Designing a minibinder against a Bifidobacterium transcriptional regulator

The site on this Bifidobacterium transcriptional regulator posed a mixed chemical problem. Leucines and valines lay among charged side chains, across strands, loops and a short helix, so a binder had to cover greasy surface while accommodating the polar groups beside it.

Target sequence: MSGLTHIEARRRILDMVPATPGWKRFEDVAQSSAHPPWIIIKFVQDGQLDTEALAVTTRLATLEIRVVGDTADGIGVICDKLCRTLHGAWPGRPFGRIVLDVDSGVYPSELVSTTTNLPYLMRVLRFRVNWAA

Starting binder, a helical design of 68 residues: SEELERLFEQVQAWGLAAAGPRRAELSDDEFVDLAADVMPAPFQDLSPERVAELKRQFKAFLRRKRAQ

The structures and outcomes here were all computed, with no measured affinities behind them. At each step a script made one or two replacements in the incumbent, meaning the best design so far.

1. L7R replaced a leucine in the binder's first helix that lay against target L49, T51 and L54. Of the two designs, the incumbent was the better predicted binder. The variant could not be placed reliably on the target, and a charged group probably suited this largely nonpolar patch poorly.

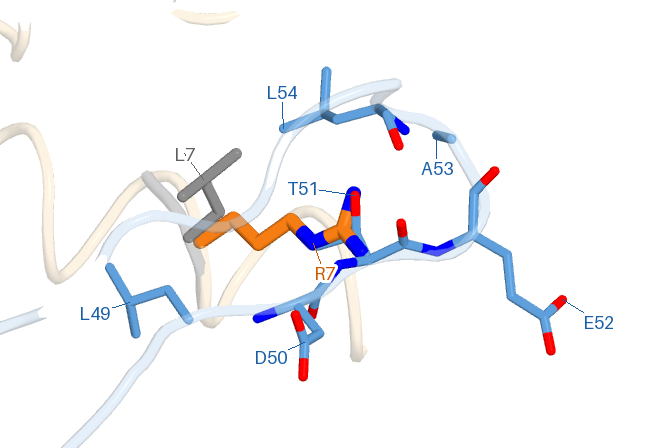
L7R overlaid on the earlier pose near target L49, T51 and L54, with the old side chain gray, the new one orange and target residues blue. Each close-up shows one of several predicted models, with close polar atoms joined by dashes; only those that persist from model to model count as bonds in the text.

2. L7E changed the same leucine, together with L54I in the binder's third helix, where the old residue only grazed the target's own L54. The pair compromised predicted affinity. No dependable pose emerged. Charge at position 7 was again a plausible cause, although L54I was never tested alone.

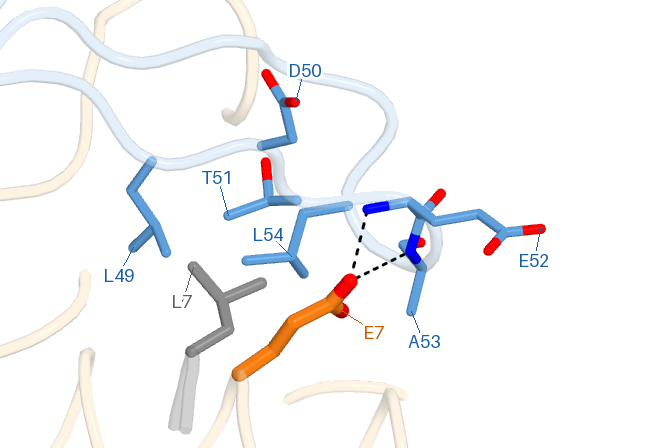
L7E beside target residues L49 through L54.

3. W14R and V38L came together. Binder W14 rested on target L60, V99, R128, V129 and N130, while binder V38 touched target R97 and hydrogen-bonded through its backbone to R97 and N130. I'd call the pair a loser for predicted binding. The pose became uncertain. Trading an aromatic ring for a positive charge near target R128 looked costly, but V38L may have contributed.

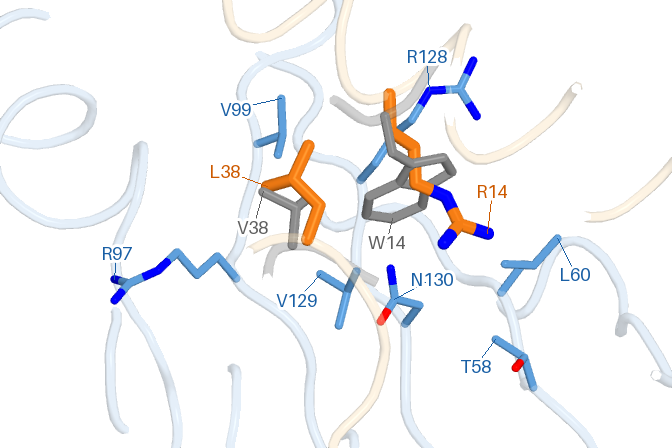
W14R and V38L with target L60, R97, V99, R128 and N130.

4. W14K changed only the tryptophan on that strand surface. Between variant and incumbent, the prediction favored the incumbent. The model found no convincing placement, which suggested that a flexible, charged chain could not stand in for a ring over target L60 and V99.

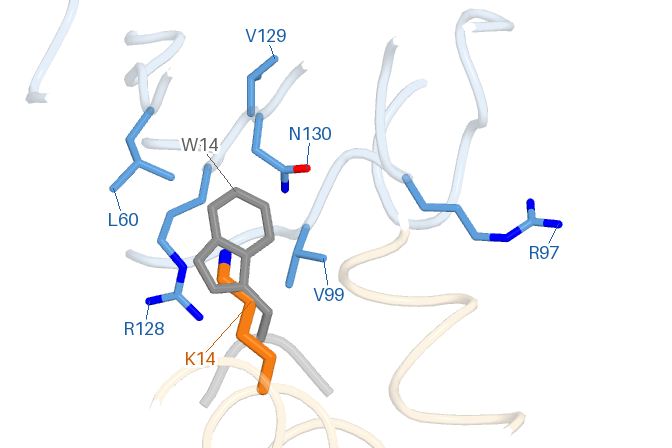
W14K near target L60, V99 and R128.

5. A17R and D37Q replaced binder residues at the fringe of the interface: A17 brushed target H87, V99 and L100, and D37 brushed G96 and R97. Together they weakened predicted binding. No reliable complex was obtained. Crowding at position 17 or the loss of an acid near target R97 could each have been responsible.

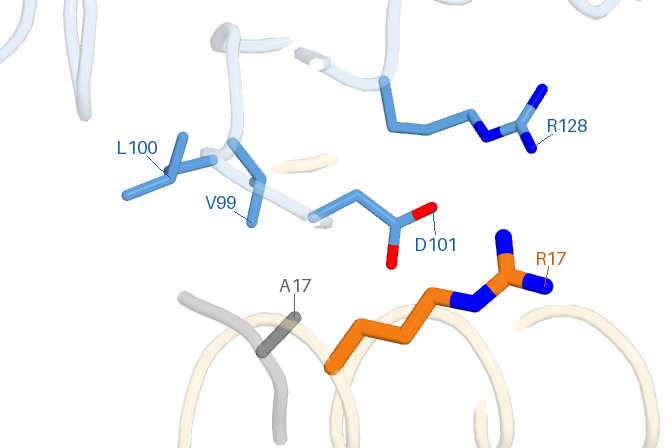
A17R near target V99, L100, D101 and R128.

6. R63E reversed a charge in the binder's third helix, at a position with no persistent target contact. I'd call it a winner for predicted binding, and it became the incumbent. The glutamate stayed clear of the target too, and binder P40 lost its contact with target F95. The contacts did not explain the gain.

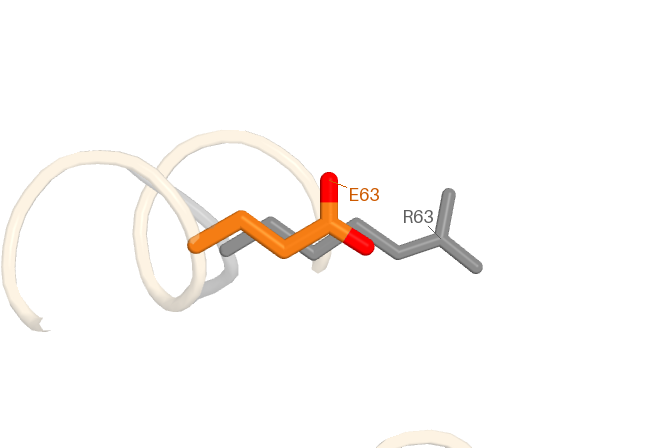
R63E, with no target residue near enough to draw.

7. A17Y and A41I enlarged binder alanines, the first now resting on target V99 and the second on T58 and A132. The incumbent was by far the better predicted binder. The variant had no trustworthy pose. One or both positions probably lacked room for a large side chain.

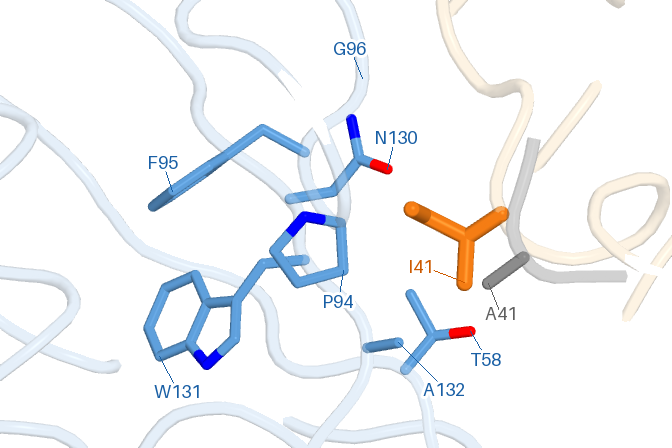
A41I among target T58, G96, N130, W131 and A132.

8. L7Y put an aromatic ring in place of the leucine, which in this incumbent touched target L49 and L54. The replacement lowered predicted affinity. Tyrosine lay against target T51 and L54 instead. Some contacts formed elsewhere, but binder M39 lost target L49 and binder A17 lost V99. With arginine and glutamate also faring worse, this patch seemed to prefer a moderately sized aliphatic residue.

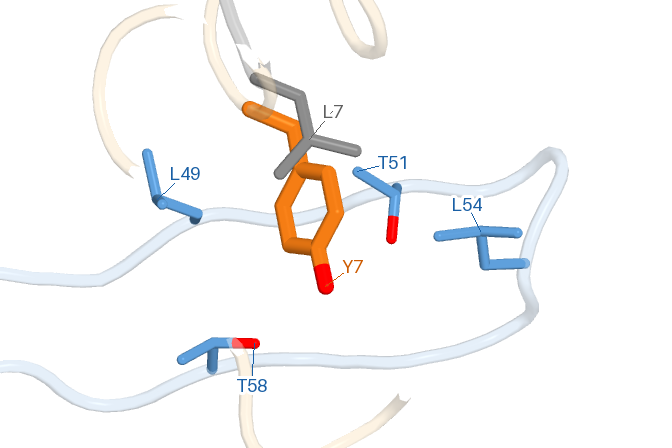
L7Y with target L49, T51, L54 and T58.

9. W14F shrank the ring lying on target L60, V99 and R128 through N130. I'd call this a winner in the predictions, and it was carried forward. Phenylalanine kept the same partners, while binder Q10 gained target L60 and binder M39 lost L49. The smaller ring may have seated better while preserving the nonpolar face that lysine and arginine lacked.

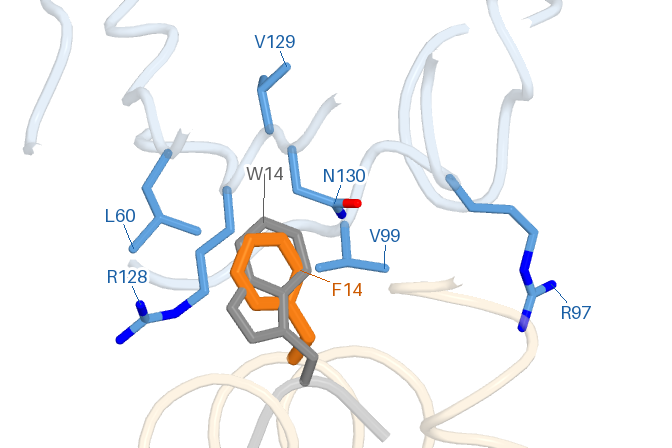
W14F against target L60, V99, R128, V129 and N130.

10. A13L enlarged a first-helix alanine that only just reached target R128. Of the two designs, the incumbent was predicted to bind far better. The variant's placement was unreliable. I suspect that the helix ran too close to the target here to accommodate leucine.

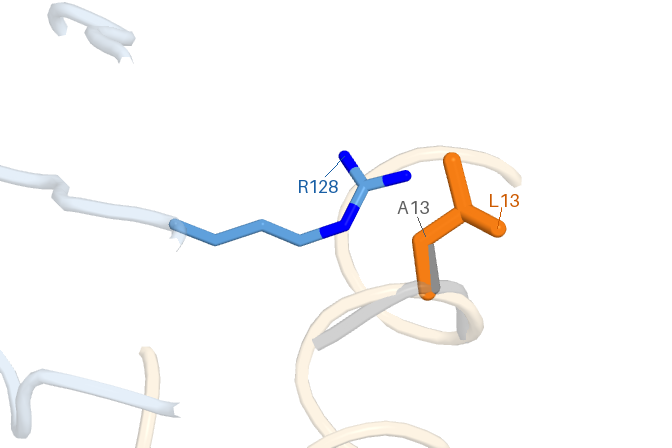
A13L overlaid on the earlier pose beside target R128.

11. F14A removed the binder's ring from target L60, V99 and R128 through N130. The replacement sharply reduced predicted affinity. No credible pose remained. A methyl group presumably left too much of this surface uncovered, so being nonpolar was not enough at position 14.

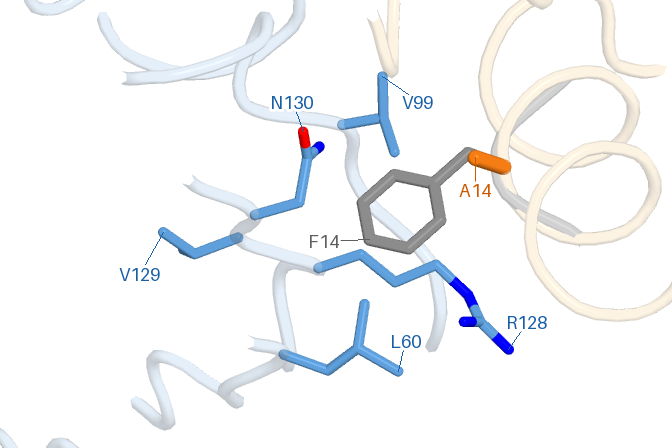
F14A facing target L60, V99, R128, V129 and N130.

12. P40G replaced a binder loop proline that sat against target G96. I'd call it a big winner for predicted binding, and it became the incumbent. Glycine itself hardly touched G96, but the backbone hydrogen bond to target N130 passed from binder V38 to M39, which lost T58. Binder A13 settled against target R128, and binder L7 gained L54 while losing L49. Freeing the loop backbone probably let the surrounding residues sit more favorably.

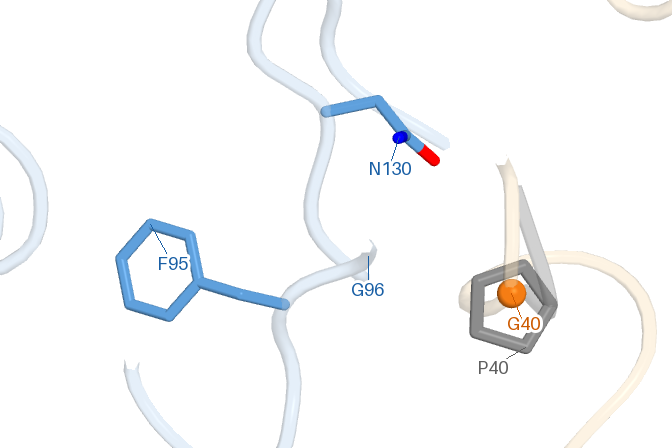
P40G beside target F95, G96 and N130.

13. Q44L changed a binder loop glutamine that touched target R93 and P94 and made hydrogen bonds with both. Neither design came out as the better predicted binder, so the incumbent stayed. Leucine kept only the P94 contact, while binder L46 picked up target L54 and A55. The added packing may have offset the lost polar interactions.

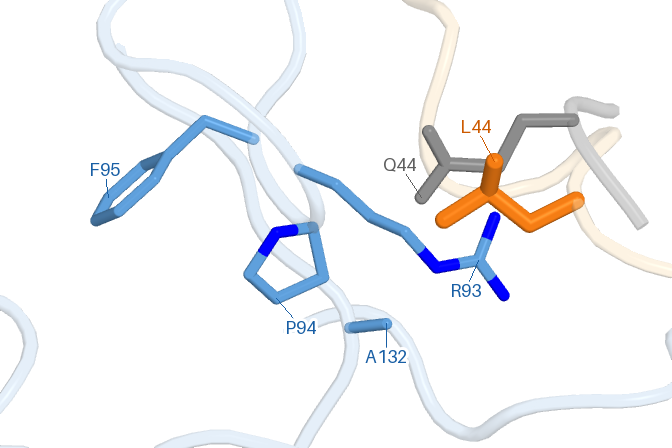
Q44L near target R93, P94, F95 and A132.

14. E25S shortened a binder loop residue that had no lasting contact with the target. The replacement left predicted affinity about the same and was not kept. Serine also stayed out of the interface. Hydrogen bonds appeared from binder A41 to target N130 and from binder Q44 to the F95 backbone, without evident benefit.

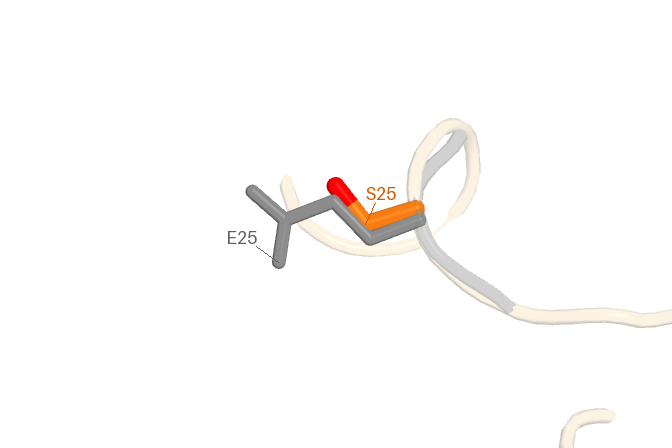
E25S, with no target residue within drawing range.

15. R50A trimmed an arginine in the binder's third helix that skimmed target A53. I'd call it neutral for predicted binding, and the incumbent stood. Alanine made no regular target contact, suggesting that the arginine's light touch had been worth little.

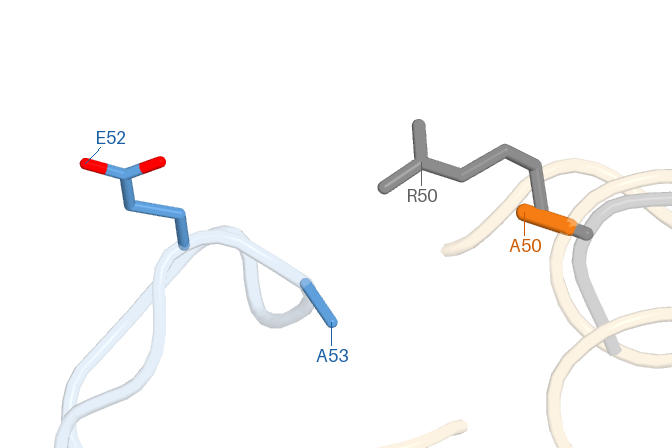
R50A near target E52 and A53.

16. A24P and V38A were made together. Binder A24 sat in a loop without sustained target contact, and binder V38 shared a backbone-to-backbone hydrogen bond with target R97. Of the two designs, the variant was the better predicted binder, and it took over. A38 kept that bond, P24 stayed off the target, and binder Q44 gained a hydrogen bond to the target F95 backbone. Proline may have stiffened its loop, or alanine may have eased the approach to R97, but neither was tested alone.

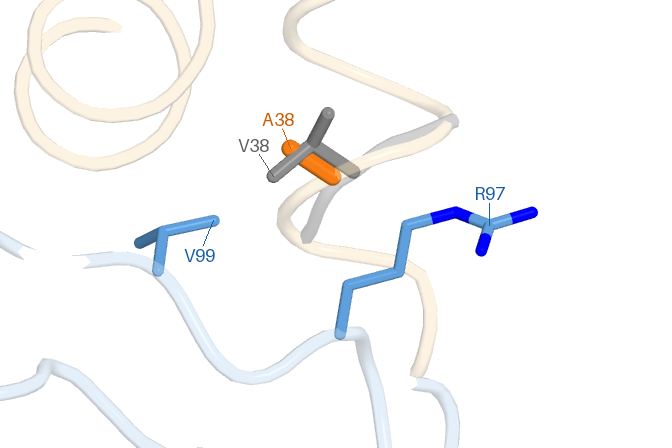
V38A beside target R97 and V99.

17. A18F and M39F introduced aromatic rings. Binder A18 lightly touched target H87 and V99, while binder M39 lay on target N130 and hydrogen-bonded to it through the backbone. The pair severely compromised predicted affinity. F18 found no stable partner, and F39 merely grazed target T58 and N130, without the hydrogen bond. Binder Q10 also lost target L49, and binder P42 lost T58. The added bulk probably disturbed the fit, though I could not assign that to either ring.

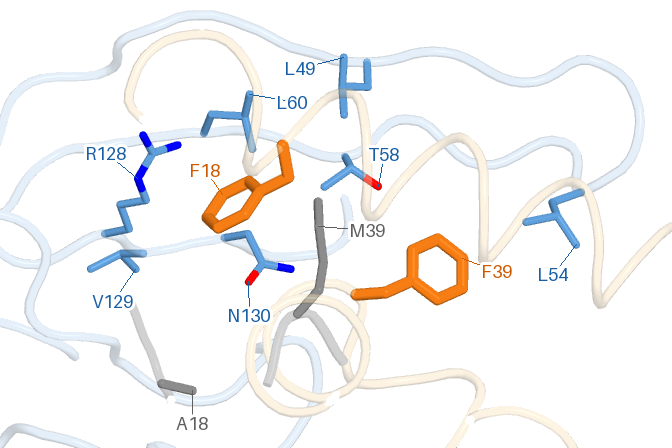
M39F and A18F with target L49, T58, L60, R128 and N130.

The best design overall came from step 16 and carried W14F, A24P, V38A, P40G and R63E. It was predicted to bind far better than the start, with a confidently modelled interface.

Final sequence: SEELERLFEQVQAFGLAAAGPRRPELSDDEFVDLAADAMGAPFQDLSPERVAELKRQFKAFLERKRAQ

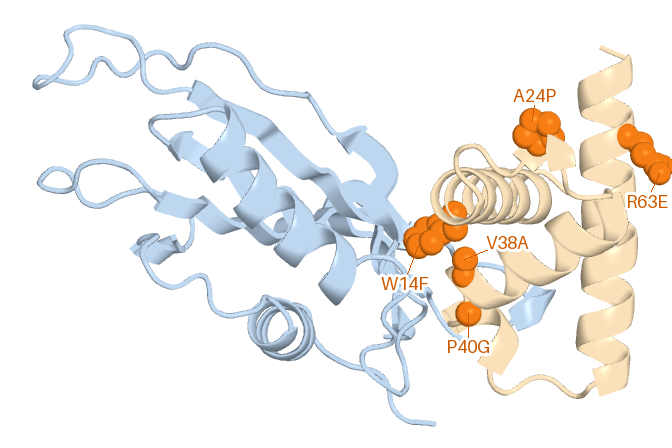
The final complex, with the target pale blue, the binder pale orange and side chains that differ from the start as orange spheres.

For this target, the predictions favored an aromatic ring at binder position 14, phenylalanine over tryptophan, covering target V99 and R128 through N130. They also favored leucine at position 7 against target L54, and a small residue at position 13 against R128. Binder Q10 rounded out this helix's contacts by covering target L49 and L60.

Along the binder's second helix and following loop, the favored design relied on backbone hydrogen bonds from A38 to target R97 and from M39 to N130, with glycine preferred over proline at position 40. Its D37 and D45 formed salt bridges with target R97 and R93, respectively, although their individual worth was never isolated. Binder positions 25, 44 and 50 tolerated the replacements tried.

The predictions argued against charge at binder positions 7 and 14, tyrosine at 7, loss of the ring at 14, and extra bulk at 13. Larger residues at 17, 18, 38, 39 and 41 also appeared in designs predicted to bind worse, but only in paired replacements, so that warning was less certain.